Engineer: The target is a bacterial RNA methyltransferase, or possibly one domain of it: MAYNEHLAGKVEALLREKPGFTMKKMFGGVGFLLHGNMACGVLSNDLIVRVGPQNYEKYLTLPEAREFDTSGRPMKGWVMVSFEGENKKPDLEIWVQRSAEFALGLPPKCSR

The starting binder is a nanobody: EVQLVESGGGLVQAGGSLRLSCVASGITVGTTVMAWYRQPPGNERDWVATIYLETLNYADSVKGRFTVSRDNAKNTLYLQMNSLEPEDTATYYCWDNRKNIWGQGTLVTVSS

The predicted pose of the binder on its target:
């Protein structure tokens, strides 16, 4: 496993009582889903946050956020938020909340 | 502090209509993800409909028959249920994502 399990445990605690919550292993990390739609994930020491295309450019202006790029092409609507560094640490709860709001705004893939 | 109170449930014949209300306090219904769920007798709670900003989503089983709306002045979320079928019999719950708060539920019984 190539991800920060402590960070993942904090994310799980914020989401697990919501309806439709599930977790899935993904390449090198863990994904967190609401009604089958991925909201966020943890990869290494980063939170991968689904913010959607309407909020994408806005959130990329924040110093803690950068493009999520898996193959030399950024995934539009997804940002990486680092929880490592010498600057003020990001607010995990706010970023997880943003991802949950986007995922819950999508048509559910499962009713549970 | 946050409270959701459903009302409007009752007994109705198949083909009939009901309007459910969810009066909120401690949150503003227009600024958060809110949803309707239902729990049929002896079954698990299933997603029915979601409202977030300008976006509305419906379960396939209720599309075209149910409509979510809100009244910001009354801080109230509505579920208009038309063409009711016996399979719609359930306790209906209002849910708020931000605080993960459920209402007490209102029972809808659809008779043949």
């Amino acid at each position: 496993m190539a991800y920060n399990e402590h960070l993942a445990g904090k994310v799980e605690a914020l989401l697990r009582e919501k309806p439709g919550f599930t977790m899935k292993k993904m390449f090198g990390g863990v994904g967190f889903l609401l009604h089958g739609n991925m909201a966020c994930g943890v990869l290494s020491n980063d939170l991968i946050v689904r913010v959607g295309p309407q909020n994408y450019e806005k959130y990329l202006t924040l110093p803690e956020a950068r493009e999520f790029d898996t193959s030399g092409r950024p995934m539009k609507g997804w940002v990486m938020v680092s929880f490592e560094g010498e600057n003020k640490k990001p607010d995990l709860e706010i970023w997880v909340q943003r991802s949950a709001e986007f995922a819950l705004g999508l048509p559910p893939k499962c009713s549970r | 502090e946050v409270q959701l109170v459903e009302s409007g449930g009752g007994l109705v014949q198949a083909g009939g209509s009901l309007r459910l209300s969810c009066v909120a306090s401690g949150i503003t219904v227009g600024t958060t993800v809110m949803a309707w769920y239902r729990q049929p007798p002896g079954n698990e709670r299933d997603w029915v409909a979601t409202i977030y900003l300008e976006t509305l989503n419906y379960a396939d089983s209720v599309k075209g028959r149910f409509t979510v709306s809100r009244d910001n002045a009354k801080n109230t979320l509505y579920l208009q249920m038309n063409s009711l079928e016996p399979e719609d019999t359930a306790t209906y719950y209002c849910w708020d994502n931000r605080k993960n708060i459920w209402g007490q539920g209102t029972l809808v019984t659809v008779s043949s």

Where do they meet?

Analyst: The target's site includes helical residues Q54, Q97, A100, E101, L104 and G105, and loop residues E17, K18, P19, H35, L106, P107, P108 and S111. The nanobody meets it with its CDR loops and framework. Numbering runs sequentially along each chain, with no antibody scheme. All structures and binding outcomes here are computed predictions, not measurements.

Engineer: The starting nanobody is our working design. Its W95, in CDR3, rests against the target's K18, P19 and L104. What does W95F do?

Analyst: It is predicted to destabilize the complex. F95 keeps only the P19 contact. The binder's N100 also lets go of target E17 and K18, although its N97 gains a backbone hydrogen bond to target Q97. The smaller ring probably cannot span the gap between loop and helix.

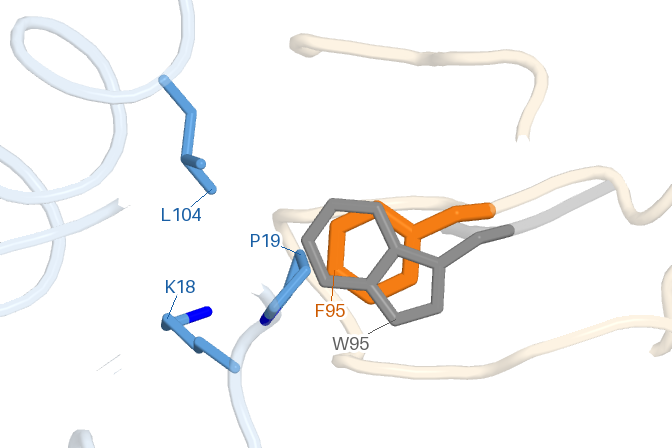
W95F beside target K18, P19 and L104, with the old side chain gray, the new one orange and target residues blue. The close-ups each come from a single predicted structure, whose polar contacts are dashed; the text counts only contacts that most of the models share.

Engineer: In CDR2, N57 hydrogen-bonds to the backbone of target G105 and lies against P107. How about N57V?

Analyst: A large predicted loss, with no reliable placement of the nanobody. Valine's side chain cannot hydrogen-bond, so it presumably leaves that backbone without a partner.

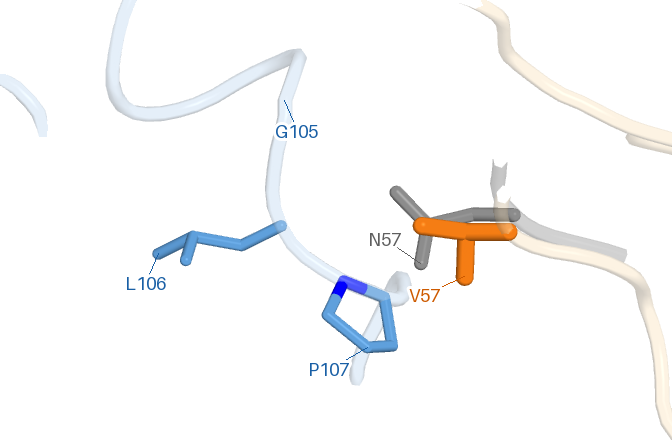
N57V with target G105, L106 and P107.

Engineer: N100, in CDR3, hydrogen-bonds to the backbone of target E17 and touches K18. And N100L?

Analyst: This mutant is predicted to destabilize the complex severely, and its binding position is uncertain. Leucine is close to asparagine in size but lacks the amide, which suggests that filling the space is not enough.

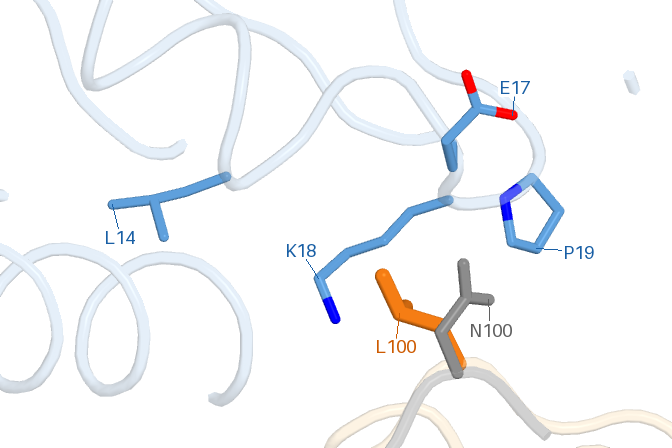
N100L laid onto the earlier design's pose, with target L14, E17, K18 and P19.

Engineer: N97, also in CDR3, hydrogen-bonds to target K18 through both backbone and side chain, and leans on L104. What happens with N97V?

Analyst: The predicted loss is large, and no trustworthy pose emerges. Valine gives up the side-chain hydrogen bond, and its short, branched shape may offer little in return.

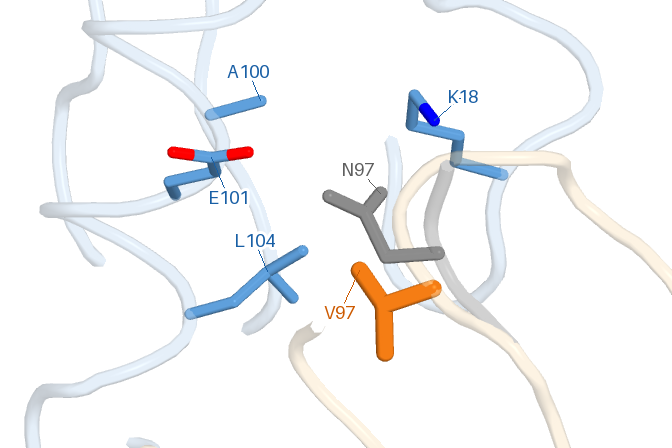
N97V laid onto the earlier design's pose, with target K18, A100, E101 and L104.

Engineer: What about N97W, in that same spot between target K18 and L104?

Analyst: It too is predicted to destabilize the complex greatly, leaving the docking unresolved. The rigid indole may be too bulky for this space.

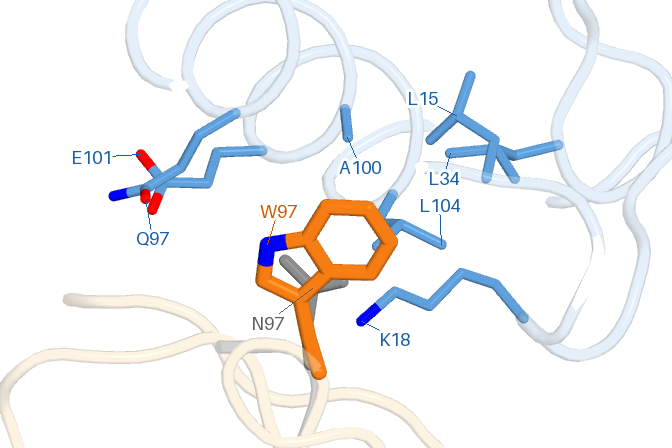
N97W with target L15, K18, L34, Q97, A100, E101 and L104.

Engineer: Y52, in CDR2, lies against target E101 and hydrogen-bonds to it. What comes of Y52A?

Analyst: A predicted gain, so this mutant becomes the working design. A52 only grazes target G105, but the binder's T55 gains a hydrogen bond to the G105 backbone. Binder E44 stops packing against target R112, and binder W47 loses its backbone hydrogen bond to S111. Removing the ring may let CDR2 settle closer to the end of the helix.

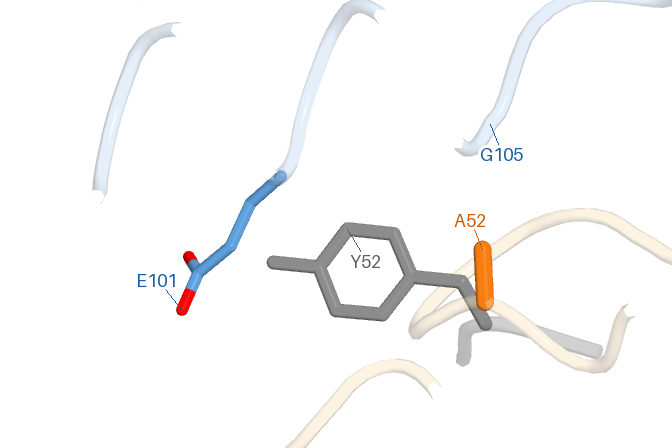
Y52A with target E101 and G105.

Engineer: With A52 in place, N97 still bonds to target K18 and touches L104. How does N97L fare?

Analyst: Predicted stability is essentially unchanged, and the working design keeps asparagine. L97 loses the hydrogen bonds but nestles against target K18, A100, E101 and L104. Well-fitted nonpolar contact seems able to replace the polar bonds, though valine and tryptophan, on the earlier background, do not manage it.

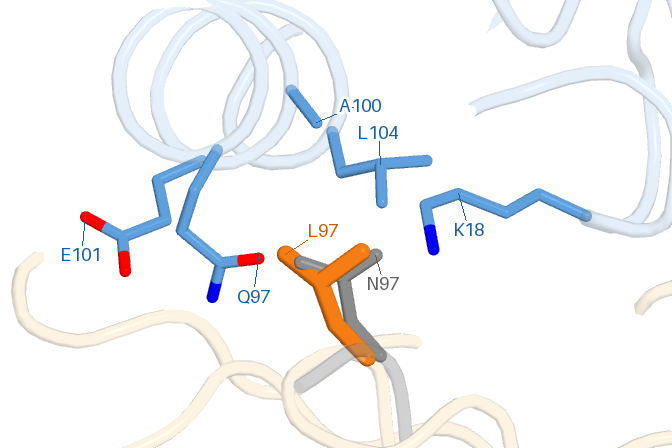
N97L with target K18, Q97, A100, E101 and L104.

Engineer: And N97A, shortening that same neighbor of target K18 and L104?

Analyst: That brings a large predicted loss, without a dependable pose. Alanine probably supplies neither asparagine's side-chain hydrogen bond nor leucine's reach.

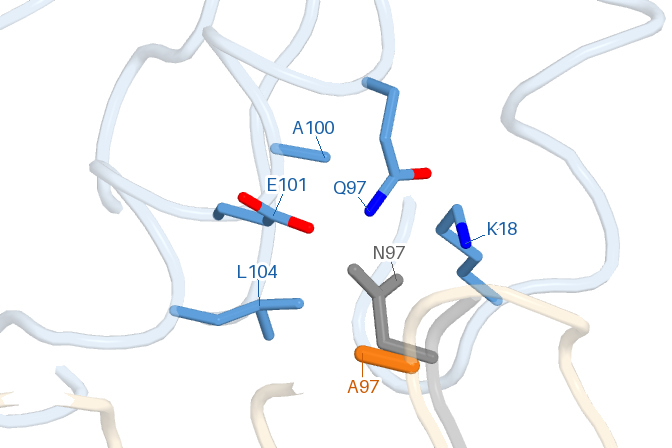
N97A with target K18, Q97, A100, E101 and L104.

Engineer: The binder's E54, in CDR2, just brushes the target's Q54. What does E54Q do?

Analyst: It is predicted to destabilize the complex. The new glutamine makes the same faint contact, so the contacts do not explain the result.

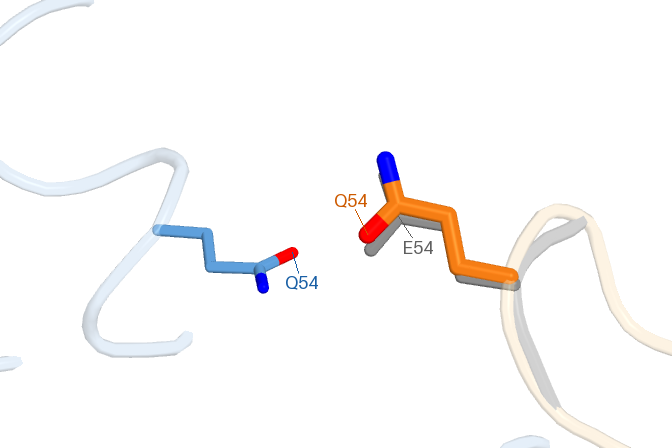
The binder's E54Q edit with the target's Q54.

Engineer: Back to N57, with its bond to the target's G105 backbone and its contact with P107. What about N57D?

Analyst: The prediction is a large loss, with no settled binding position. Aspartate has nearly the same shape, but cannot donate a hydrogen bond. If asparagine donates to the G105 carbonyl, that would account for both this mutant and the valine.

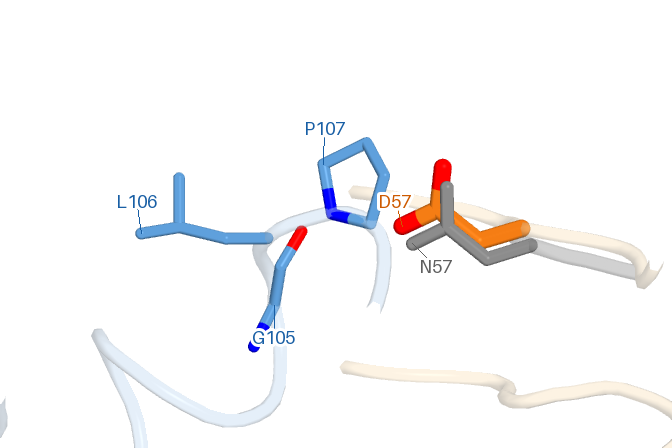
N57D with target G105, L106 and P107.

Engineer: N100 now touches target E17 and K18 while bonding to the E17 backbone. And N100G?

Analyst: Glycine is predicted to destabilize the complex. It holds no consistent contact with the target, so CDR3 likely loses an anchor on that loop.

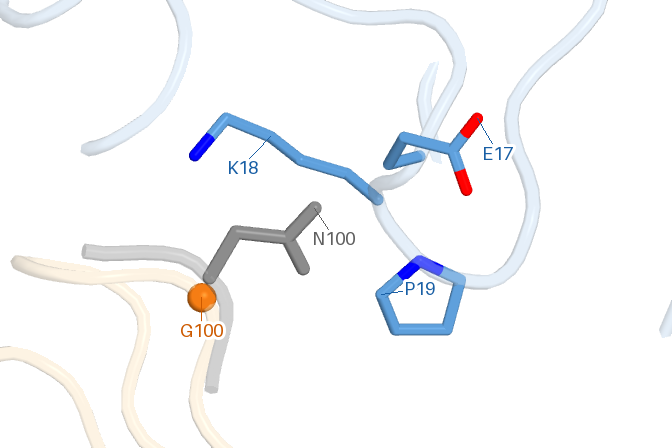
N100G with target E17, K18 and P19.

Engineer: W95 still spans target K18, P19 and L104. What follows from W95K?

Analyst: A large predicted loss, and the nanobody cannot be placed with confidence. Lysine removes the broad ring and brings a positive charge near K18. Together with the phenylalanine result, this suggests a need for a large aromatic surface.

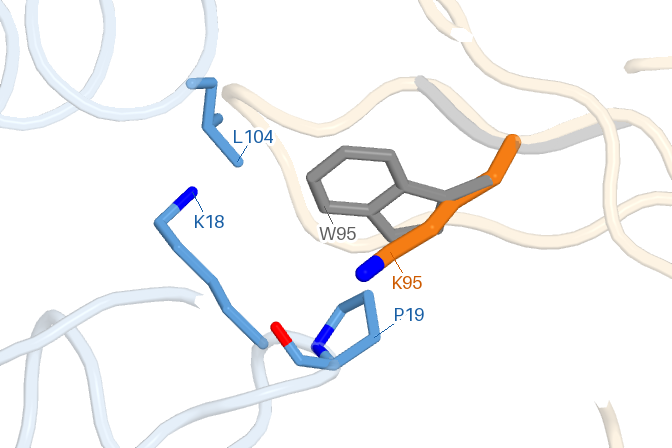
W95K laid onto the earlier design's pose, with target K18, P19 and L104.

Engineer: How about N100M, replacing the amide that bonds to the target's E17 backbone?

Analyst: The outcome is a predicted loss. M100 still lies against target E17 and K18, but the hydrogen bond is gone. Leucine, glycine and methionine all lack the amide, making it the likely common cause, though that does not explain why leucine fares worst.

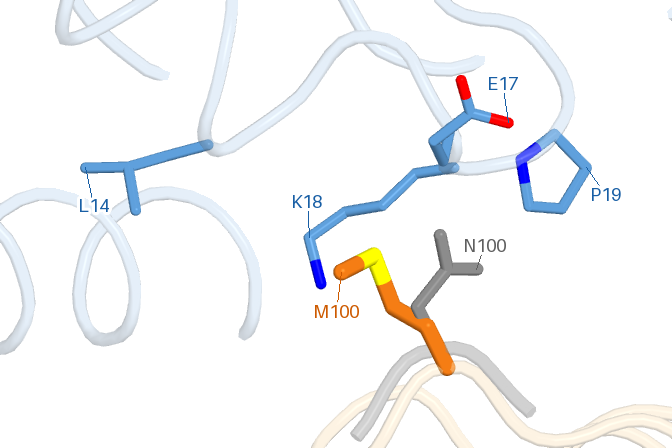
N100M with target L14, E17, K18 and P19.

Engineer: R98, in CDR3, forms a salt bridge with target E101. What does R98I do?

Analyst: It is predicted to stabilize the complex, and it joins Y52A in the working design. I98 gives up the salt bridge and rests against the target's Q97. An exposed ion pair can be worth little because water competes for both charges, so a compact nonpolar contact may serve better here.

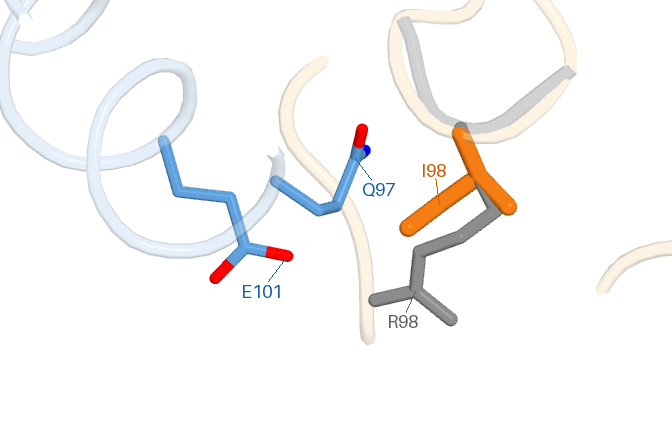
R98I with target Q97 and E101.

Engineer: T50, in CDR2, makes only glancing contact with target L104. And T50I?

Analyst: This gives a predicted gain and is carried forward too. I50 lightly touches target H35, L104 and P108. Nearby, binder W47 gains contact with H35 and binder N57 with P108, while binder D46 loses a salt bridge to target R112. The larger, nonpolar side chain may help by improving its neighbors' fit.

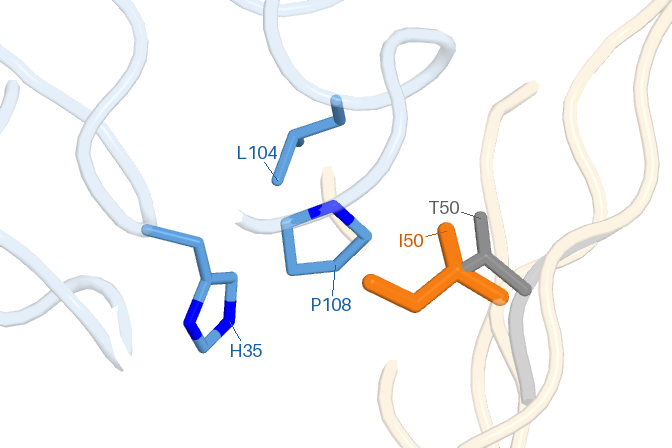
T50I with target H35, L104 and P108.

Engineer: The working design now has I50, A52 and I98, and its N97 still bonds to target K18 and touches L104. What does N97V do in this setting?

Analyst: Again it is predicted to destabilize the complex severely. V97 keeps the backbone bond to K18 and touches K18 and P19, but loses the side-chain bond and L104. Binder I50 picks up target P19 and binder I98 picks up E101, while framework Y37 loses P19 and H35, including its hydrogen bond. The nanobody appears to shift, at the expense of a framework anchor.

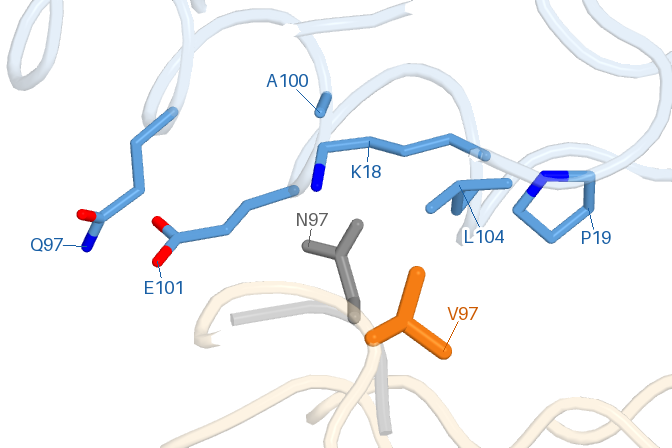
N97V with target K18, P19, Q97, A100, E101 and L104.

Engineer: N57 now lies against target P107 and P108 as well as bonding to the G105 backbone. What about N57P?

Analyst: Here the predicted loss is large. P57 merely skims target L104, G105, L106 and P108. Binder I50 gains firmer contact with L104, but binder W47 loses H35. Like valine and aspartate, proline has no side-chain donor, and it may also constrain the CDR2 backbone.

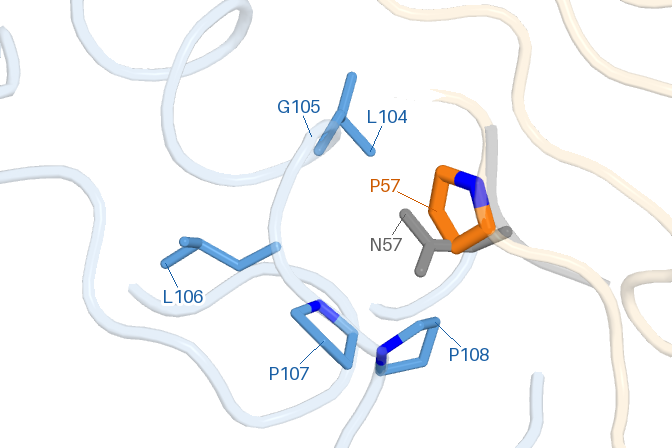
N57P with target L104, G105, L106, P107 and P108.

Engineer: T31, in CDR1, has no lasting contact with the target. How does T31D fare?

Analyst: Predicted stability stays about level, so the edit is not kept. D31 only just reaches target E101, probably too loosely for the like charges to matter.

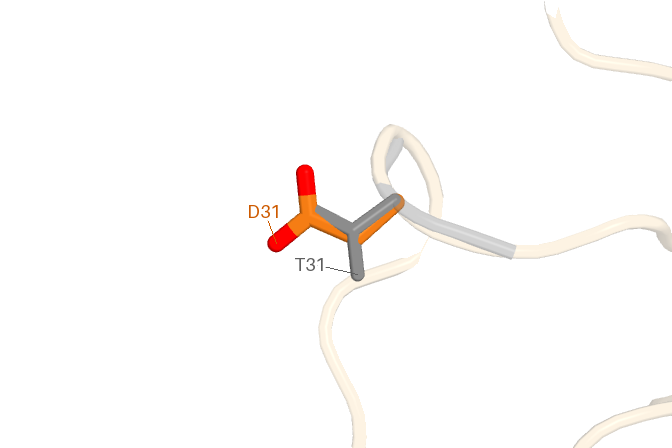
T31D, with no target residue close enough to be drawn.

Engineer: Its CDR1 neighbor G30 has no regular target contact either. And G30S?

Analyst: There is no appreciable predicted change, and glycine stays. S30 also remains clear of the target, which likely explains it.

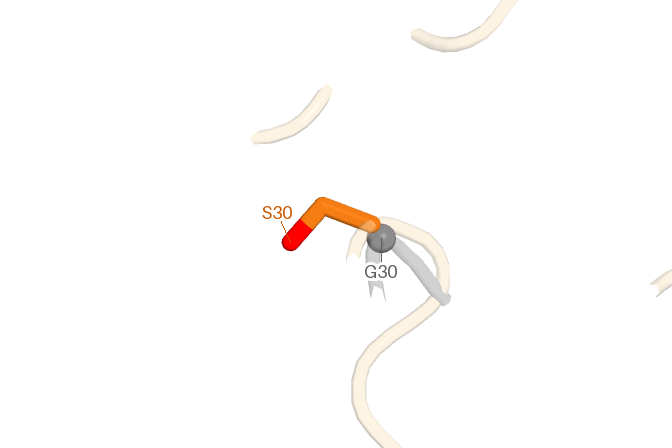
G30S, with no target residue close enough to be drawn.

Engineer: Which design comes out best overall?

Analyst: The one carrying T50I, Y52A and R98I. It shows a large predicted gain over the start, and its modelled interface is confident. Its sequence is: EVQLVESGGGLVQAGGSLRLSCVASGITVGTTVMAWYRQPPGNERDWVAIIALETLNYADSVKGRFTVSRDNAKNTLYLQMNSLEPEDTATYYCWDNIKNIWGQGTLVTVSS

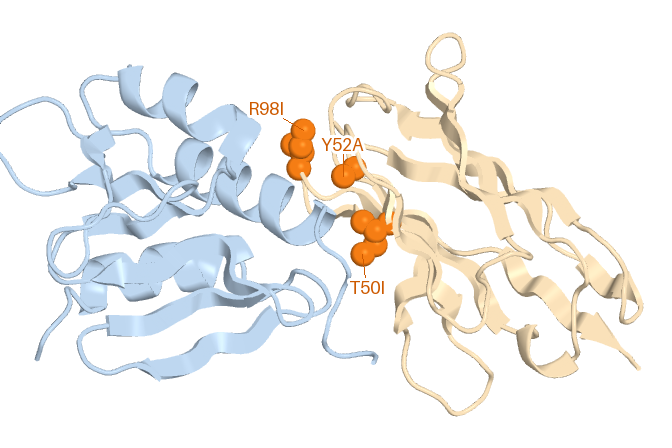
The whole final complex, with the target pale blue, the binder pale orange and the side chains that differ from the start as orange spheres.

Engineer: So what does this target want from a binder?

Analyst: The predictions favor a broad aromatic, W95, across target K18, P19 and L104, with small amides bonding to the target's backbone: N57 at G105 and N100 at E17. Binder position 97 suits asparagine, which bonds to K18, or leucine, which trades those bonds for nonpolar contact.

The binder's remaining support comes from V33 against E101 and L104, T55 bonding to G105, Y37 at P19 and H35, W47 at H35, P108 and S111, and W102 at P19. None of those positions is edited, so their preferences are unknown.

Elsewhere in the binder, the predictions favor a small side chain at 52 and isoleucine at 50 and 98, even at the cost of polar bonds to target E101, while the edits at 30 and 31 make little difference. They argue against shrinking or charging W95, removing the amide at 57 or 100, changing E54 to glutamine, and putting alanine, valine or tryptophan at 97.